Target: bifunctional 4-hydroxy-2-oxoglutarate aldolase/2-dehydro-3-deoxy-phosphogluconate aldolase from Bacillales.

Target sequence: MLSRKPTELLQALSERKIVAIIRGISADKGDAAAQALADGGIVFLEVTLNTDGALGMISRFRERYEGRLRIGAGTVLDLDDAREAAAAGAEYLISPNFDEEVLQFGLERGLDVWPGTMTPTEIVRAYKAGASAVKLFPMATLGVGYLKEIRAPLDRIPMVATGGVNLQNIRTVLDAGAAAVGLGSNLVDKKLIAEGKFEELRALAQSFTDEVEGVRRA

Starting nanobody (VHH), numbered sequentially along the chain: EVQLVESGGGLVQPGGSLRLSCAASGFTFSYESDGWFRQAPGQEREFVAAIIQSNGGTDYSDSAEGRFTISRDNAKNTVYLQMNSLKPEDTGVYFCARRFLDPGGSRLRVWGQGTQVTVSS

Predicted starting complex, target first:
């Protein structure tokens, strides 16, 4: 098994621990949502390509938040998706699946690629093919026990645990050996966004970043 | 309702140039990107170039990089492909495509009818 040094982006993610996933929110709410998440201490944003206005959000966030946020594309299912995400300015590509063409494209363009995997074979294939980390998905179904077991023989491969992570379990998932977590609706709360409650979104983001950093507030 | 009409194809000598145009009309949804694809006889349709609506960012296939340029004129709602240093292997039907997200969340592509490019040695 080949072991590699982490990329700069993965090293940063391993320090920040959280990828906030923007999925299925209204295009006109995206900018305010990104600002609230950033103000709450989030650094890594993933915009899923099946979100209305996704490429526009990626390009605007890359320009507006240079030096503050690391912007990626999610639900990058094939090479066409990858090409468009890269052209829009995504720094990393995330998918629920492992598609080797997407991985090789990202590597050729200097992007990180974090393919979705479940099994040891998928994880090792993706890592050997050049992925800087793998997404372990869906964690809500697989569970922390699965993560612990799979880490034992594969502890040199960075894993981003995604699915079902919340304030109550995020520490347990990280302690089990995940390099970082992907957080969807439990962080990027669609109801708060739809109702324009962006200070509540900021506070929710802060509660997650505080938990990861070990900060306690009354 | 969305319609894409390509023009500018033709017969050209190796080393020559062509400029393809794709006029778009009839939009009912915002769109994400425009692209050019090509298909040689007996081959699958292959990607050539894409341009992102939001920032003008581009991507090219390995065979097109350095020789072809995709661009857009928003006032004319037209996408162009400038093709230089043409080679016989560039021969094929060139299709314009526009990608958008439908109300159900599917990422869809509308295609033009295609325009023939022939590079004869």

All structures and outcomes here are computed predictions, and none has been checked by experiment.

## Variant 1: R109K

The R109K variant is compared with the starting design, the first template, and its predicted binding is judged better. In CDR3, the binder's Arg109 forms salt bridges to target Asp80 and Glu84, whereas Lys109 pairs only with Asp80. Binder Arg99 now rests against both acids, and binder Glu32 no longer sits close to the like-charged Glu84. The slimmer cation may let its neighbours settle better around this acidic helix. R109K is carried forward.

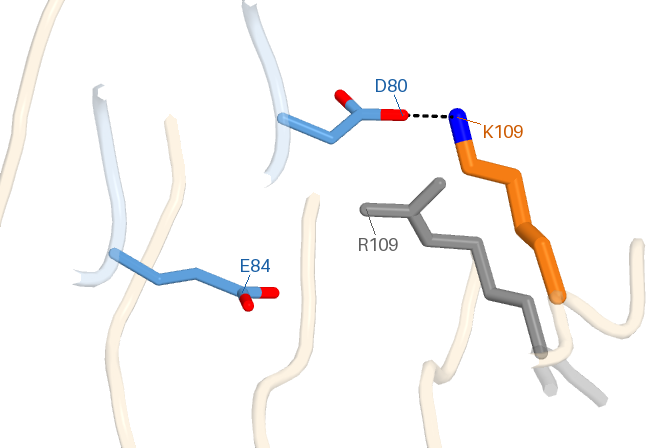
R109K beside target Asp80 and Glu84, with the old side chain gray, the new one orange and the target's residues blue. Only one of the repeated predictions is pictured each time, with dashes for its possible hydrogen bonds; the text counts only contacts that most of the models share.

## Variant 2: E32S/S54A

It seems from the prediction that E32S/S54A binds more strongly than the template. In CDR1, Glu32 lies against target Leu55, while Ser32 instead hydrogen-bonds to target Glu84. In CDR2, Ala54 trades serine's hydrogen bond to target Ser59 for nonpolar contact with Leu55. Binder Ser30 also gains a hydrogen bond to target Asp52. Removing an acid near an acidic surface and covering a leucine are both plausible gains, but their effects cannot be separated. Both edits join the template.

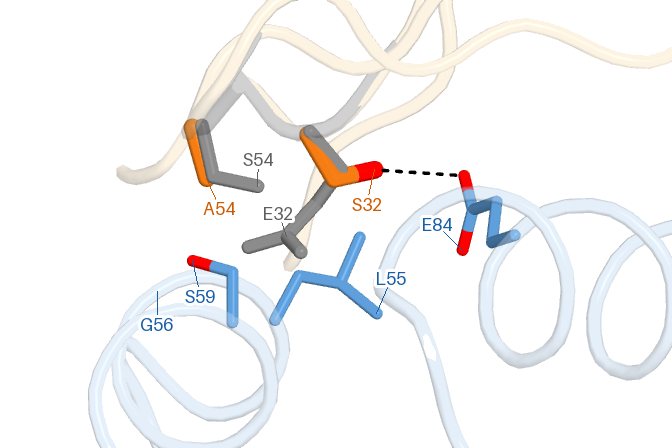
E32S and S54A with target Leu55, Gly56, Ser59 and Glu84.

## Variant 3: I52Q/A54D

Predicted affinity for I52Q/A54D: a steep decline from the template. Binder Ile52 nestles among target Leu55, Glu84, Ala87 and Ala88. Gln52 and Asp54 hydrogen-bond to the target backbone at Glu84 and Gly56, respectively, but both positions lose Leu55. The new bonds probably fail to repay the cost of putting polar groups on a largely nonpolar patch. The template stays.

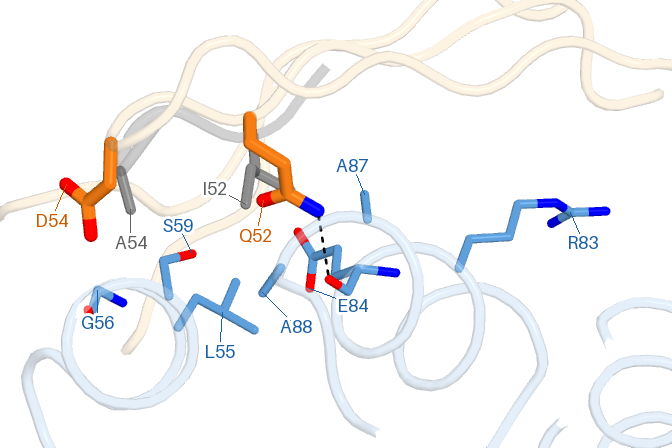
I52Q and A54D with target Leu55, Gly56, Glu84, Ala87 and Ala88.

## Variant 4: S32L/I52V

S32L/I52V is predicted to be favorable for binding. Leu32 gives up serine's hydrogen bond to target Glu84 and leans on target Leu55. Val52 keeps Leu55 and Glu84 but no longer reaches target Ala87 and Ala88, while binder Asn55 gains a hydrogen bond to the Ala87 backbone. Fuller hydrophobic cover of Leu55 may explain the gain, though neither edit is tested alone. Both are carried forward.

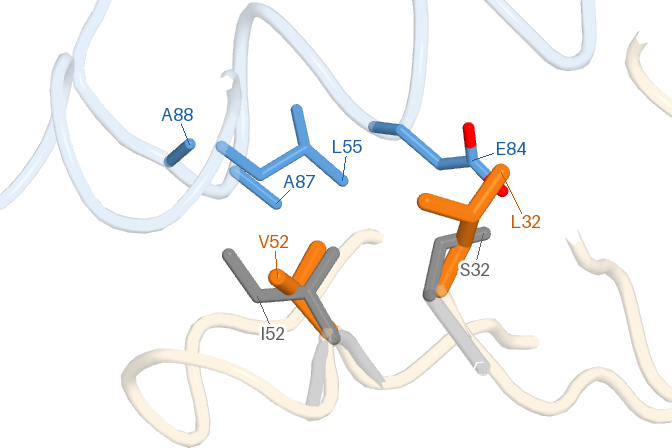
S32L and I52V with target Leu55, Glu84, Ala87 and Ala88.

## Variant 5: L32H/R107Y

L32H/R107Y in the binder greatly weakens modelled binding. His32 still meets target Leu55 and adds a hydrogen bond to target Glu84. In CDR3, Arg107 lies along target Leu49, hydrogen-bonds to the Thr75 backbone and forms a salt bridge with Asp81. Tyr107 replaces all this with hydrogen bonds to the backbone of target Leu49 and Asn50, and binder Ser30 and Leu101 lose target Asp52. The missing charge pair is a likely cause, although His32 may contribute. Neither edit is kept.

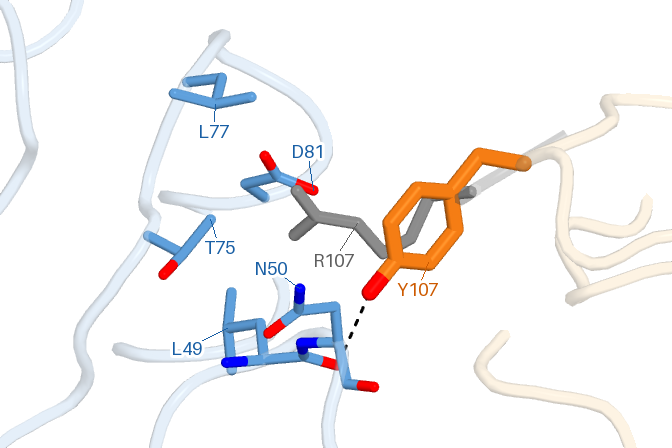
R107Y with target Leu49, Asn50, Thr75, Leu77 and Asp81.

## Variant 6: L32V/G57N

When you put L32V/G57N into the binder, predicted affinity falls. Val32 touches target Leu55, as leucine does. Gly57 only grazes target Ala87, whereas Asn57 sits against it and hydrogen-bonds to its backbone. Meanwhile, binder Asp59 loses target Phe105. Valine may cover Leu55 less fully, or asparagine may shift CDR2, but the contacts do not settle the cause. The template is unchanged.

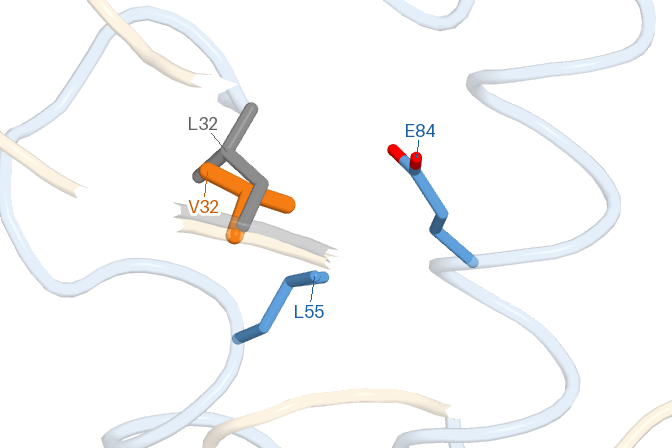
L32V with target Leu55 and Glu84.

## Variant 7: R107V

Set against the template, R107V is judged worse in predicted binding. Val107 makes no lasting target contact, so arginine's links to Leu49, Thr75 and Asp81 vanish, and binder Leu101 also loses target Asn50. This single edit isolates the value of Arg107, which probably lies in its reach and positive charge. Arginine stays.

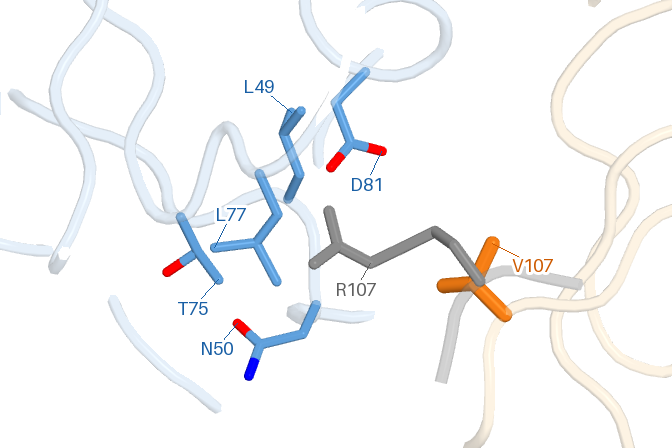
R107V with target Leu49, Asn50, Thr75, Leu77 and Asp81.

## Variant 8: Y31I/D102T

In the model, Y31I/D102T seems to bind about as strongly as the template. Neither position 31 in CDR1 nor 102 in CDR3 engages the target consistently, before or after, which likely explains the indifference. The edits are not kept.

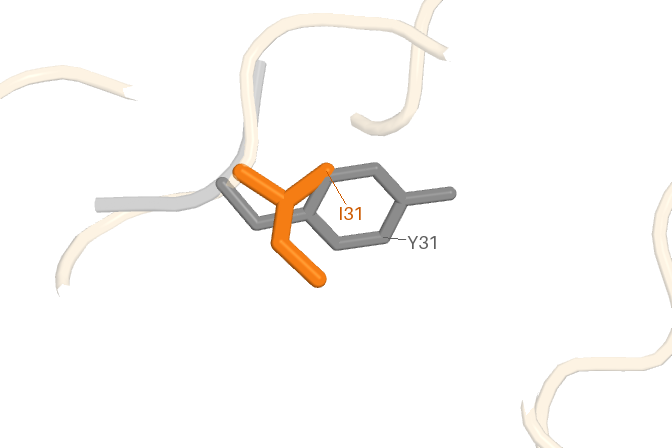
Y31I, with no target residue near enough to draw.

## Variant 9: N55S/D59E

Predicted affinity for N55S/D59E: no real departure from the template. Ser55 exchanges asparagine's bond to the target Ala87 backbone for one to target Ser59. Binder Glu59, like aspartate, lies against target Arg83 and Phe105 and forms a salt bridge with target Arg109. Binder Val52 gains target Ala87 as Ala54 loses target Leu55. These conservative swaps appear to balance out, and the template stays.

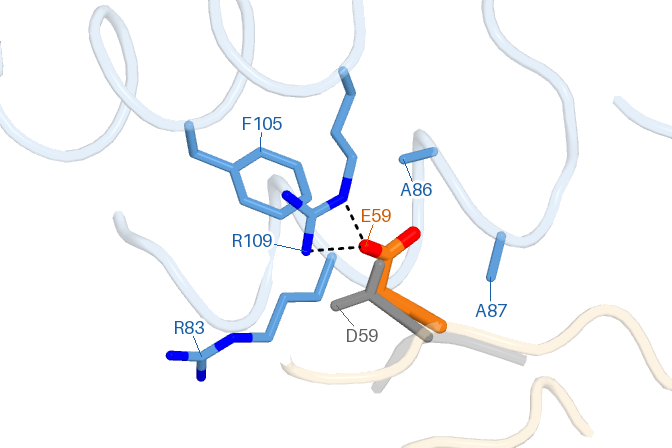
D59E with target Arg83, Ala86, Ala87, Phe105 and Arg109.

## Variant 10: R99Y/R107G

R99Y/R107G is predicted to be highly unfavorable for binding. In the template, Arg99 forms salt bridges to target Asp81 and Glu84, and Arg107 also pairs with Asp81. The variant cannot be placed reliably on the target, so its contacts are unknown. Removing both cations plausibly strips CDR3 of much of its attraction to the acidic helix. Both arginines stay.

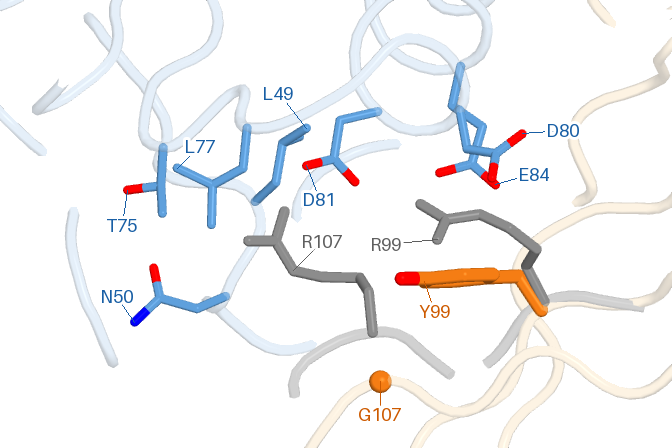
R99Y and R107G laid onto the template's pose, with target Leu49, Thr75, Asp80, Asp81 and Glu84.

## Variant 11: S33R/T58I

S33R/T58I in the binder sharply weakens computed binding. Ser33 in CDR1 sits against target Glu84 and hydrogen-bonds to it. Arg33 forms salt bridges with Glu84 and target Asp80, while position 58 only brushes target Ala87 with either side chain. Binder Asp59 gains a salt bridge to target Arg83 but loses Phe105, and the backbone of binder Tyr60 loses its bond to target Arg109. The bulky arginine may displace the binder enough to outweigh the added charge pairs. Neither edit is kept.

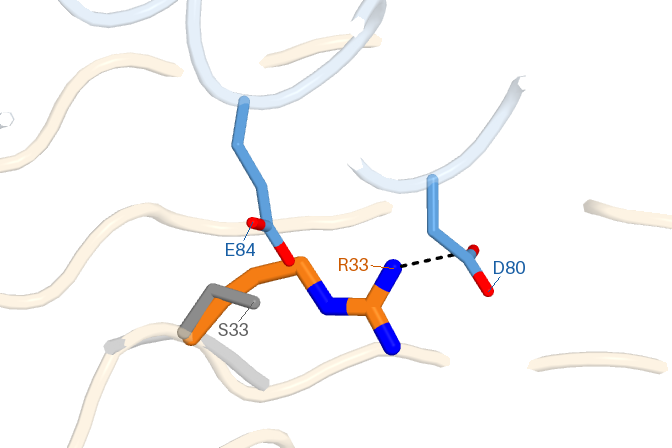
S33R with target Asp80 and Glu84.

## Variant 12: A54Y/D59Q

When you put A54Y/D59Q into the binder, expected affinity falls. Tyr54 leaves target Leu55 for Gly56, Ser59 and Arg60, hydrogen-bonding to the last. Gln59 reduces the salt bridge with target Arg109 to a hydrogen bond and swaps target Phe105 for Ala86 and Ala87. Lost contact with Leu55 or Phe105 could account for the decline, but the edits are not separated. The template stands.

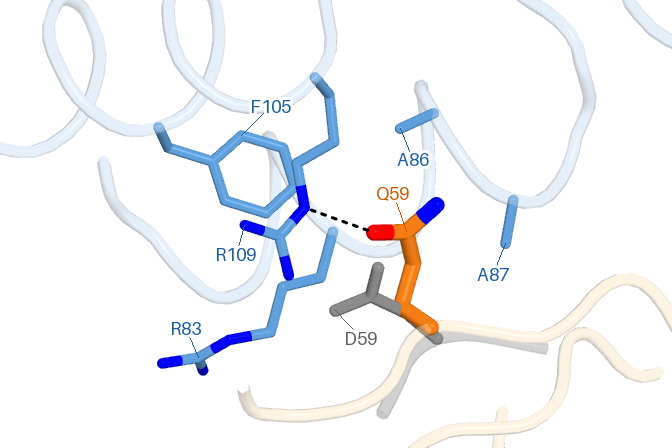
D59Q with target Arg83, Ala86, Ala87, Phe105 and Arg109.

## Variant 13: S30M/T58I

Compared with the template, S30M/T58I is judged about equivalent in predicted binding. Met30 replaces serine's hydrogen bond to target Asp52 with simple contact, and binder Leu101 loses that residue. Ile58 again only skims target Ala87. Its apparent harmlessness here points to S33R as the likelier problem in variant 11. The edits are not carried forward.

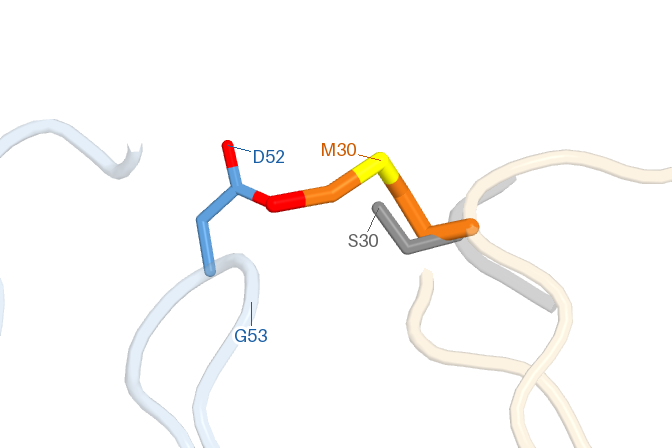
S30M with target Asp52 and Gly53.

## Variant 14: A54L/D59F

It seems that A54L/D59F binds about as strongly as the template, as modelled. Leu54 retains target Leu55 and reaches Ala88, although binder Leu32 and Val52 both lose Leu55. Phe59 gives up the salt bridge but spreads across target Arg83, Ala87, Phe105 and Arg109. Aromatic contact may compensate for the charge pair, suggesting that an acid is not essential here. The template is unchanged.

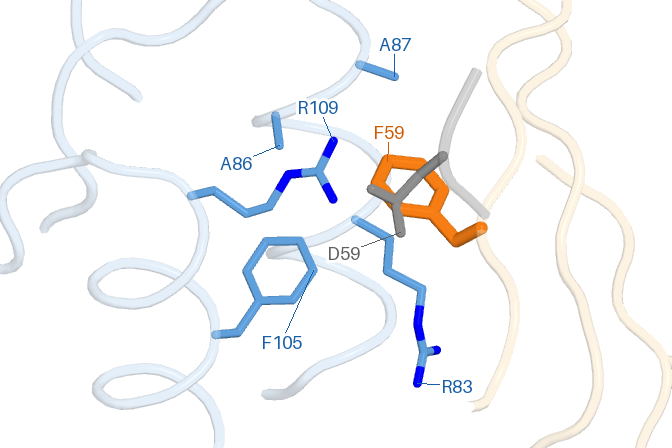
D59F with target Arg83, Ala86, Ala87, Phe105 and Arg109.

## Variant 15: Y31R/S106Q

Predicted affinity for Y31R/S106Q: essentially level with the template. Neither the old nor the new side chains hold a target contact. Extra positive charge apparently offers little when it does not meet the target's acids. Neither edit is kept.

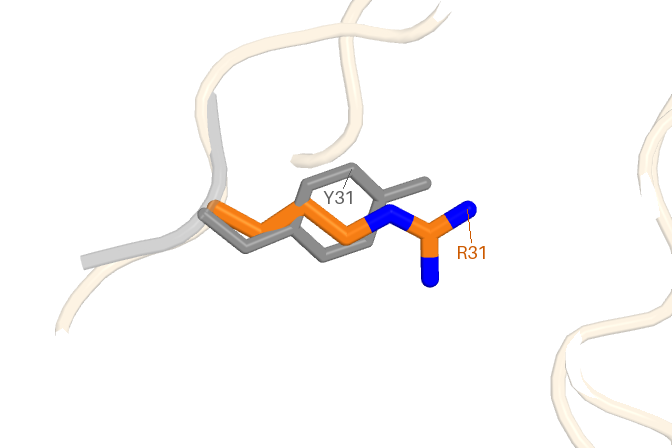
Y31R, with no target residue close enough to show.

## Variant 16: S33Y/D59W

S33Y/D59W is computed to be strongly unfavorable for binding. Large rings replace binder Ser33, beside target Glu84, and binder Asp59, beside target Arg83, Phe105 and Arg109. No trustworthy bound arrangement emerges, so new contacts cannot be read. Since position 59 accepts phenylalanine, crowding at 33 is the stronger suspect, though tryptophan may also be too big. The template stays.

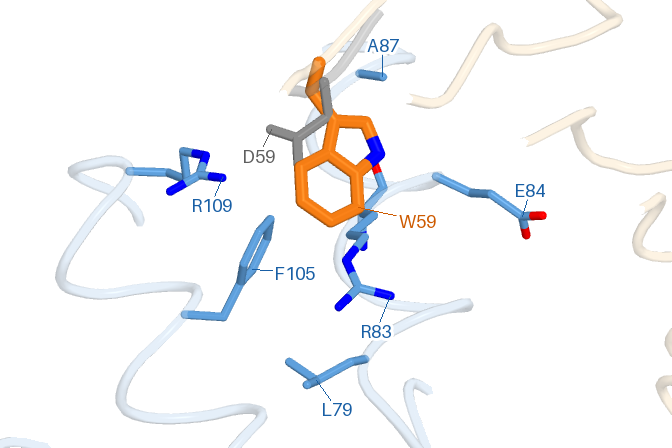
D59W laid onto the template's pose, with target Arg83, Glu84, Ala87, Phe105 and Arg109.

## Variant 17: S33N/N55S

S33N/N55S in the binder greatly weakens predicted binding. Asn33 preserves serine's contact and hydrogen bond with target Glu84, but Ser55 hardly reaches target Ser59, Ala87 and Ala88. Binder Ala54 loses target Leu55, and binder Asp59 loses target Arg83. N55S is tolerated in variant 9, so even modest growth at 33 may unsettle CDR2, although the contacts at 33 itself do not explain the drop. Neither edit is kept.

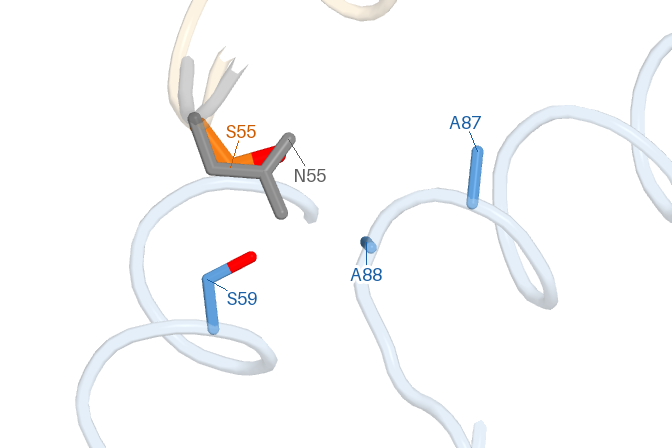
N55S with target Ser59, Ala87 and Ala88.

## Variant 18: Q53L/D102T

When you put Q53L/D102T into the binder, predicted affinity holds. Although it lies between two contacting CDR2 residues, position 53 has no persistent target partner as glutamine or leucine, and position 102 again has none. The template is retained.

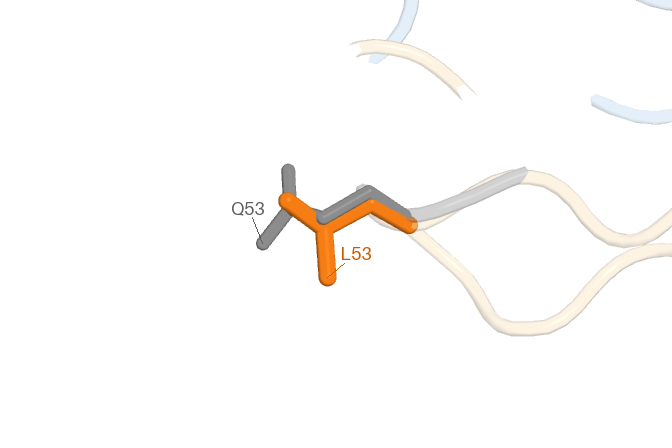
Q53L, with no target residue within drawing distance.

## Final design

The best design is variant 4, which carries E32L/I52V/S54A/R109K relative to the start. It is predicted to bind far better than the starting nanobody, and its interface is modelled with confidence.

Final sequence: EVQLVESGGGLVQPGGSLRLSCAASGFTFSYLSDGWFRQAPGQEREFVAAIVQANGGTDYSDSAEGRFTISRDNAKNTVYLQMNSLKPEDTGVYFCARRFLDPGGSRLKVWGQGTQVTVSS

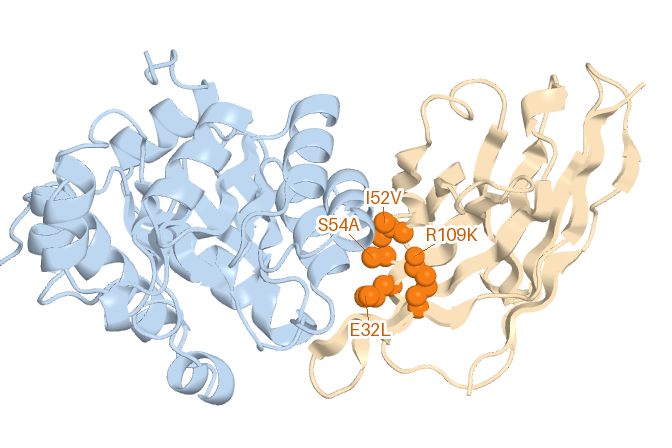
The final complex, with the target pale blue, the binder pale orange and the side chains that differ from the start as orange spheres.

The predictions favor CDR3 cations facing the target's acidic helix: Arg99 at Asp81 and Glu84, Arg107 at Asp81, and lysine rather than arginine at binder position 109, opposite Asp80. Around target Leu55 they favor aliphatic side chains, here Leu32, Val52 and Ala54, although these arrive through paired edits. Binder position 33 does best as a small serine bonded to target Glu84. Binder position 59 accepts aspartate, glutamate or phenylalanine, each touching target Arg83, Phe105 and Arg109. The swaps tried at binder positions 30, 31, 53, 58, 102 and 106 appear to matter little.

The predictions disfavor replacing Arg107, alone or with Arg99, and variants that enlarge Ser33 or bring polar groups to positions 52 and 54 at the expense of Leu55 contact. Added hydrogen bonds or salt bridges do not by themselves assure better predicted binding, particularly when existing nonpolar contacts are lost.